The target is a DUF4138 domain-containing protein from Salegentibacter, possibly a single domain of it, and the binder is a nanobody.

Target sequence: MKTLCQIFIFTPFFLLGQEVYYSPFTETYPNIYRSEFEKINRRIVFEPNDVTIVTETQHGKDIEILNIRETRYMDDRLIILCQNRSKRKITIALPEEHEELLYIDYYYRSPTTNKKIQLRFHIEEMRLDPDEPIKTGNI

Starting nanobody: QVQLVESGGGLVRTGGSLRLSCAASGSISRRDPFKWYRQAPGLQREWIATIYTSTLTEYASSVEGRFTGSRENEETVYLYLNNLEPEDTAVYYCEVILLRQAEIYWGQGTQVTVSS

Backbone model:
């Protein structure tokens, strides 16, 4: 029933087909200067019930699957309330610019400090076909 | 390589206005955001604004309503400083983030001095 309510209340366009976003660069915000940057290759896959984040590491791929619990539209942003496999709450937020997505925000609370942490995944490319290889720049 | 050149700084009186410019040389994509920072004497560098597109700019609360960012094209952004006060005195820096390369470039800064 929750899936039908989420679809009926708000239908994000990724419910019309799987969407894959490529992010080569992550900003981390616990500080007001927004100056912490990392070069991290990620793929963010939106599906009707899940958001999957694949992170390339020097030791292989790290895969996080986020089950979508609720979707809200608020302040010109799409807010997706998720849980990961460990039942921790993750919030995904993105601006409502449909033609060109510039970033995806990922919020969690640190398990040790309980502080709210924001990651900003800067988006370089959107793919509508998940099987198509994602090309990266010089790495 | 990318080089950034800031310009437009100077000495103005309280209540005055300036337009800062940042021009990048090199290959910049329309998706590559520009940021403005400032650093006053004895203080940490402070984020001022992030300019994504001609219609999407984020501001620090300390300058929202007084400062306006704009993007002319892929390589050029502006920062309009209005209603300037002595505490706005700082070196203003431009930064560009090259998403494909995951590289960051900074300019050398432009001095803004606001006198009473």
């Amino acid at each position: 029933m929750k899936t039908l309510c989420q679809i009926f209340i708000f239908t994000p366009f990724f419910l019309l087909g799987q969407e894959v976003y490529y992010s080569p660069f992550t900003e981390t915000y616990p500080n007001i200067y927004r100056s912490e940057f990392e070069k991290i290759n990620r793929r963010i896959v939106f599906e009707p019930n899940d958001v999957t984040i694949v992170t390339e590491t020097q030791h292989g791929k790290d895969i996080e699957i986020l089950n979508i619990r609720e979707t809200r539209y608020m302040d010109d942003r799409l807010i997706i309330l998720c849980q990961n496999r460990s039942k921790r709450k993750i919030t995904i937020a993105l601006p409502e610019e449909h033609e060109e997505l510039l970033y995806i925000d990922y919020y969690y609370r640190s398990p040790t400090t309980n502080k709210k942490i924001q990651l900003r995944f800067h988006i370089e490319e959107m793919r509508l076909d998940p099987d198509e290889p994602i090309k990266t720049g010089n790495i | 390589q990318v080089q950034l050149v800031e310009s437009g700084g100077g000495l103005v009186r309280t209540g005055g206005s300036l337009r800062l410019s940042c021009a990048a040389s090199g290959s910049i994509s329309r998706r590559d955001p520009f940021k403005w920072y400032r650093q006053a004497p004895g203080l940490q560098r402070e984020w001022i604004a992030t300019i994504y597109t001609s219609t999407l700019t984020e501001y620090a609360s300390s300058v929202e309503g007084r400062f306006t960012g704009s993007r002319e094209n892929e390589e050029t952004v502006y920062l309009y400083l209005n209603n300037l006060e002595p505490e706005d005195t700082a070196v203003y820096y431009c930064e560009v983030i090259l998403l494909r390369q995951a590289e960051i470039y900074w300019g050398q800064g432009t001095q803004v001095t606001v006198s009473s």

The target's site spans strands carrying aromatic F25, F37 and Y103, together with H122 and charged E27, K39, R120 and E124, and loops carrying P24, Y33, E100 and L102. Numbering runs sequentially along each chain, without an antibody scheme. All structures and binding changes here are predictions, not measurements. Each mutant is compared with the parent sequence, the best design so far.

## Mutant 1

Binder R31 (CDR1) forms a salt bridge with target E100 and hydrogen-bonds to the target backbone, while binder E58 (CDR2) engages target Y103 and R120. What happens with R31P and E58K?

Result: The mutant underperforms badly in silico and has no reliable pose. Proline cannot donate those hydrogen bonds and lysine may repel target R120, so either could be responsible.

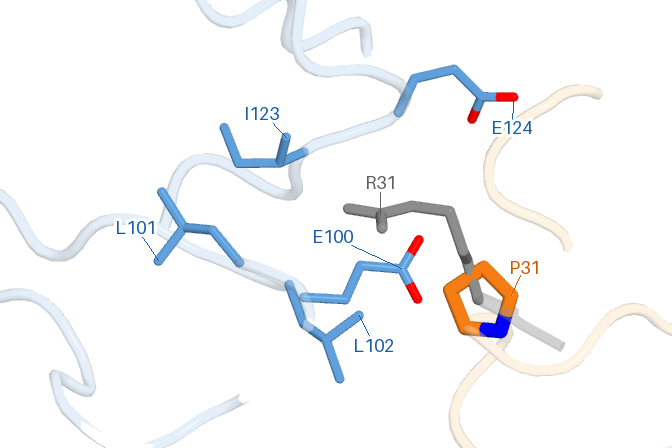
R31P beside target E100, I123 and E124, with the old side chain gray, the new one orange and target residues blue. Only one of the repeated predictions is pictured each time, with dashes for its possible hydrogen bonds; the discussion ignores those that don't recur across predictions.

## Mutant 2

Binder K35 (CDR1) makes a salt bridge with target E27. How does K35E fare?

Result: It is predicted to bind far more weakly. No dependable pose emerges, probably because attraction to target E27 becomes repulsion.

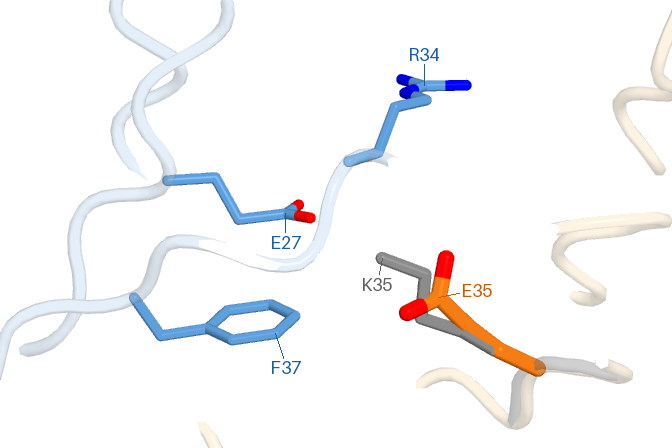
K35E, laid onto the earlier pose, near target E27, R34 and F37.

## Mutant 3

Binder T53 (CDR2) grazes target L102, and binder A102 (CDR3) rests against target F25 and K39. What do T53L and A102N do?

Result: The calculation disfavors the pair and leaves the pose uncertain. Both side chains grow, so crowding is plausible at either position.

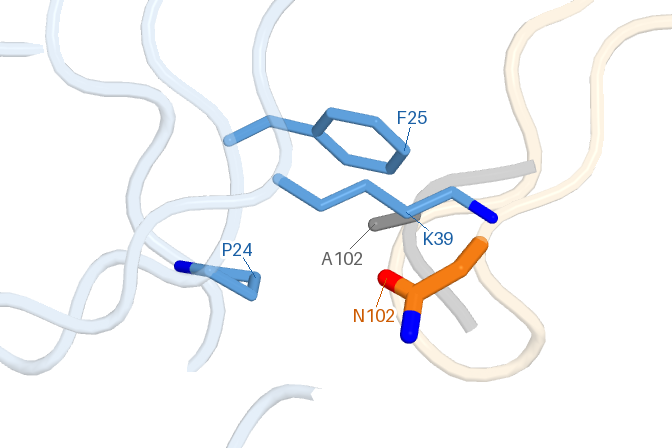
A102N near target P24, F25 and K39.

## Mutant 4

Binder R30 and R31 both form salt bridges with target E100, and binder L99 (CDR3) lies against target F25 and H122. What follows from R30H, R31K and L99I?

Result: This mutant outperforms in silico and becomes the parent sequence. Binder H30 hydrogen-bonds to target E100, while binder K31 keeps its salt bridge and a bond to the target E124 backbone. Binder I99 meets target P24 and H122, and binder E58 loses its hydrogen bond to target Y103. The new side chains may fit better, but none can be credited alone.

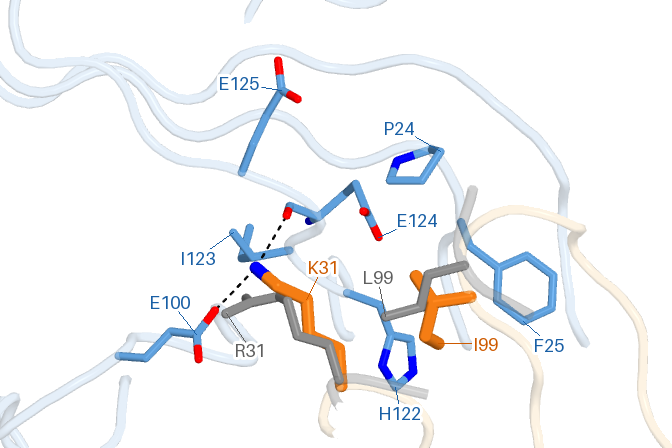
R31K and L99I among target P24, F25, E100, H122 and E124.

## Mutant 5

Binder Y52 (CDR2) nestles against target L102, Y103 and H122 and hydrogen-bonds to target R120; binder I99 touches target P24 and H122. How do Y52K and I99V compare?

Result: They are predicted to diminish binding sharply, with no trustworthy pose. Losing the ring, placing a positive charge near target R120 and shortening binder position 99 could all contribute.

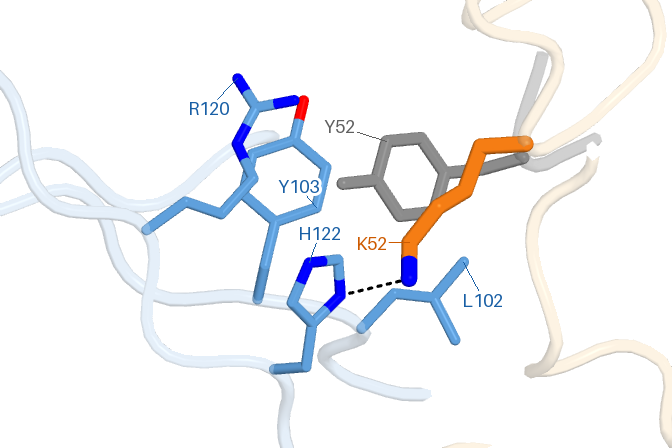
Y52K beside target L102, Y103, R120 and H122.

## Mutant 6

With binder I99 against target P24 and H122, what does I99N do?

Result: Weaker binding is predicted. The asparagine only brushes these and nearby target residues, suggesting that a small polar group fills the space poorly.

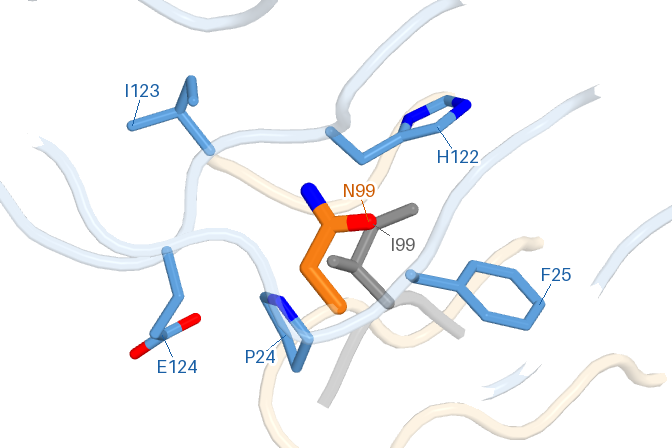
I99N near target P24, F25 and H122.

## Mutant 7

Binder L56 (CDR2) sits on target P95 and Y103. What is the effect of L56F?

Result: The change is predicted to boost binding and joins the parent sequence. The ring keeps both contacts and reaches target L102, likely covering this hydrophobic patch more fully. Binder E58 regains its hydrogen bond to target Y103 and packs against it, while binder K31 loses contact with target L102.

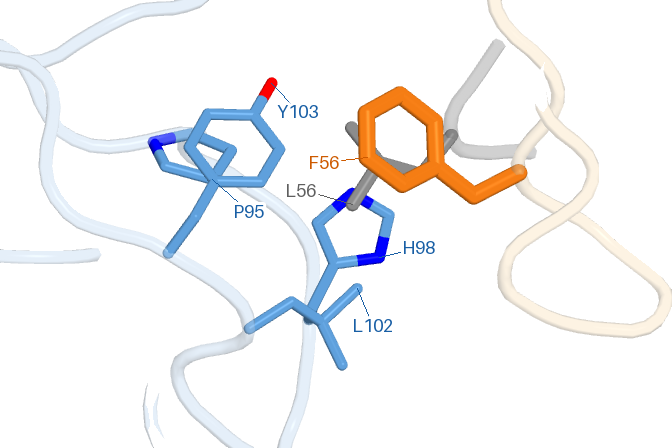
L56F beside target P95, L102 and Y103.

## Mutant 8

Binder H30 hydrogen-bonds to target E100, binder K31 touches E100 and bonds to the target backbone, and binder E103 (CDR3) skims target F25. What about H30N, K31R and E103W?

Result: Predicted binding is essentially unchanged, so the parent sequence stays. Binder N30 makes no lasting contact, binder R31 forms a salt bridge with target E100, and binder W103 leans on target K39. Gains and losses may cancel.

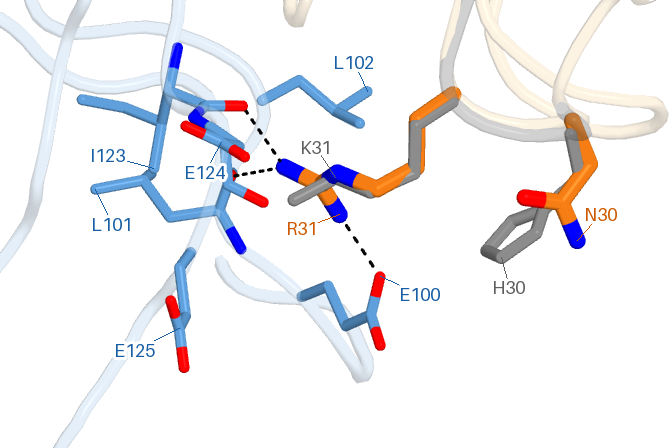
K31R and H30N near target E100, L101, I123 and E124.

## Mutant 9

Binder I99 still contacts target P24 and H122. How does I99M perform?

Result: It is strongly disfavored by the calculation. Methionine keeps those contacts and adds target I123 and E124, so the contacts do not explain the loss. A long, flexible chain may suit this spot less than a compact, branched one.

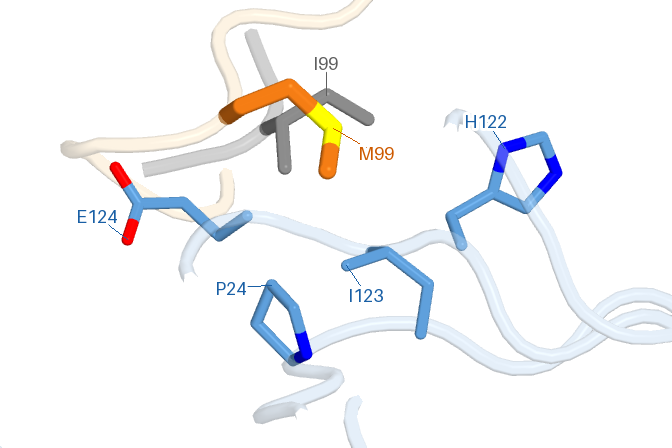
I99M among target P24, H122, I123 and E124.

## Mutant 10

Binder K31 meets target E100 and the target backbone at I123 and E124; binder F56 covers target P95, L102 and Y103. What comes of K31E and F56R?

Result: Much weaker binding is predicted, without a reliable pose. An acid facing target acids and a charge on a hydrophobic patch are both plausible causes.

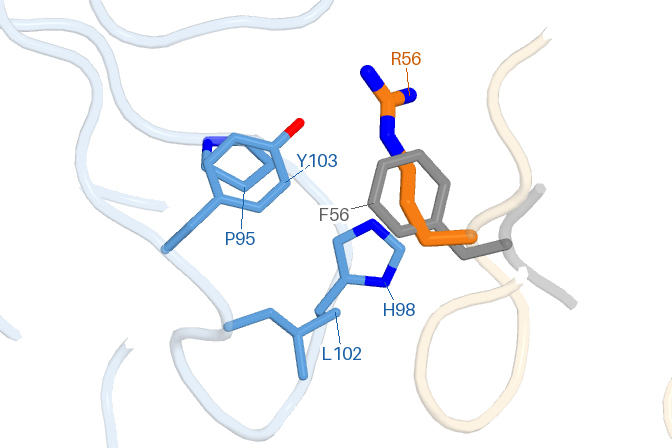
F56R, laid onto the earlier pose, near target P95, L102 and Y103.

## Mutant 11

In CDR3, binder E95 lightly touches target F37, and binder I97 presses against target F25 and F37. What do E95Q and I97L bring?

Result: The mutant is predicted to bind more tightly, and both changes enter the parent sequence. They keep the same target partners, while binder I99 gains contact with target F25. Better seating on the rings or removal of a charge near target E27 might help, but the changes are not tested separately.

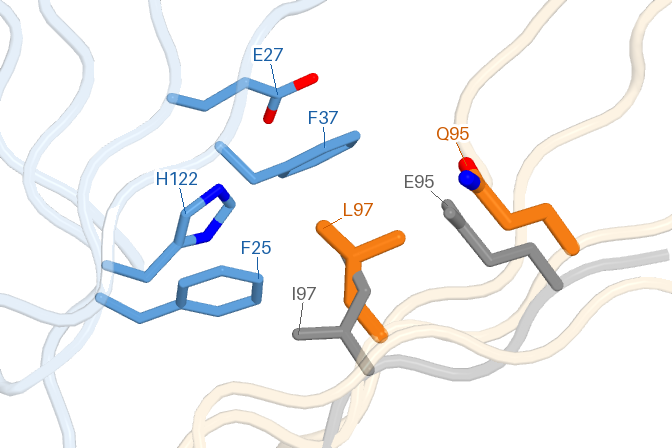
I97L and E95Q near target F25, E27 and F37.

## Mutant 12

Binder E58 and R100 form salt bridges with target R120 and E124, respectively, and binder A102 abuts target F25 and K39. How do E58Y, R100N and A102F fare?

Result: Together they underperform severely in silico, leaving the pose unresolved. The lost charge pairs or the bulk at binder position 102 could be responsible.

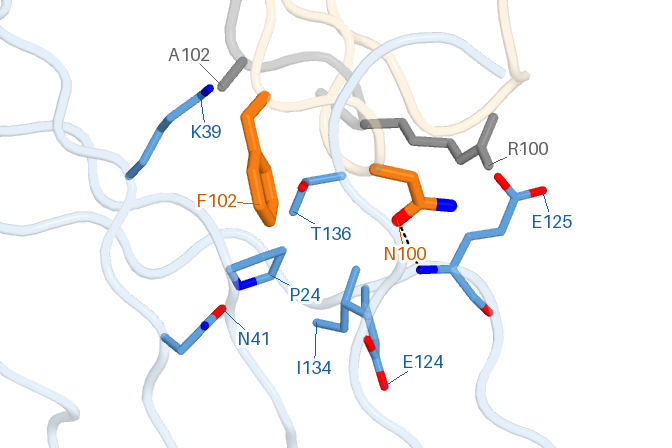
A102F and R100N near target P24, K39 and E124.

## Mutant 13

Binder K35 pairs with target E27 and hydrogen-bonds to target S35. What does K35R do?

Result: It is predicted to diminish binding. The salt bridge survives, but the bond to target S35 disappears and binder L97 loses contact with target F37. Lysine's size therefore seems to matter as well as its charge.

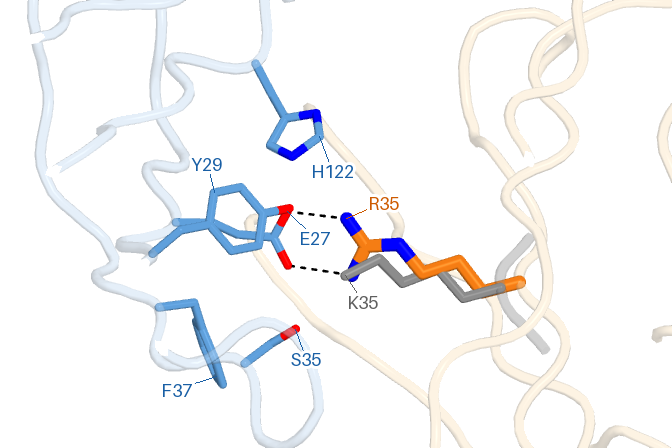
K35R beside target E27, S35 and F37.

## Mutant 14

Binder F56 covers target P95, L102 and Y103, binder Q95 grazes target F37, and binder A102 meets target F25 and K39. What happens with F56E, Q95E and A102S?

Result: This combination is disfavored by the calculation. Binder E56 trades its packing for a hydrogen bond to target Y103, and binder E58 loses contact with that ring. Binder E95 packs against target F37, and binder S102 adds hydrogen bonds to target P24 and K39. Lost hydrophobic coverage may outweigh these gains, though no change is isolated.

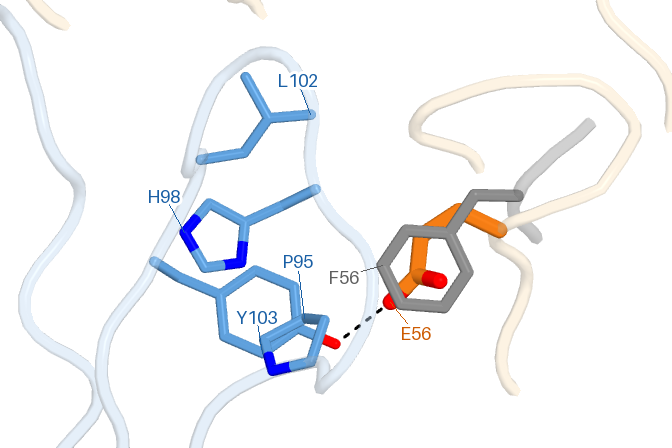
F56E near target P95, L102 and Y103.

## Mutant 15

Binder K31 bridges to target E100 and bonds to the target backbone, binder T53 brushes target L102, and binder L97 lies on target F25 and F37. What follows from K31V, T53Y and L97G?

Result: The mutant is predicted to bind far more weakly and has no credible pose. The missing charge, the added bulk and the gap left by glycine could each contribute.

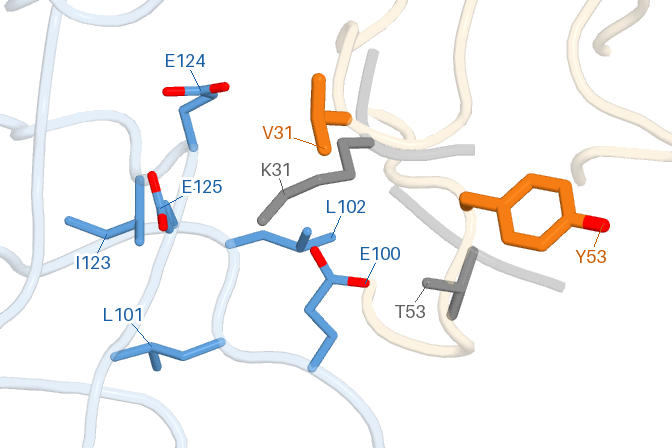
K31V and T53Y near target E100, L102 and E124.

## The best design

Mutant 11 is the best overall, carrying R30H, R31K, L56F, E95Q, I97L and L99I. It far outperforms the starting nanobody in silico, and its interface is modelled with confidence.

Final sequence: QVQLVESGGGLVRTGGSLRLSCAASGSISHKDPFKWYRQAPGLQREWIATIYTSTFTEYASSVEGRFTGSRENEETVYLYLNNLEPEDTAVYYCQVLLIRQAEIYWGQGTQVTVSS

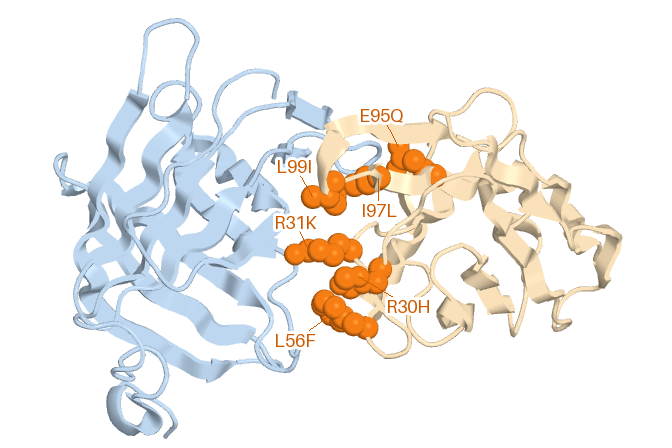
The final complex, with the target pale blue, the binder pale orange and side chains that differ from the start as orange spheres.

## What this target wants

The predictions favor hydrophobic packing surrounded by matched charges. Single changes give the clearest guidance: lysine at binder position 35 facing target E27, phenylalanine at binder 56 over target P95, L102 and Y103, and isoleucine at binder 99 against target P24 and H122. They disfavor glutamate or arginine at binder 35, and asparagine or methionine at binder 99.

Combined changes more tentatively support lysine or arginine at binder 31 for target E100 and the nearby backbone, and leucine at binder 97 on target F25 and F37. They also favor keeping binder Y52 and E58 beside target Y103 and R120, and binder R100 opposite target E124. Changes to avoid, on the same tentative evidence, are breaking these charge pairs, placing a charge at binder 56 and enlarging binder 53 or 102.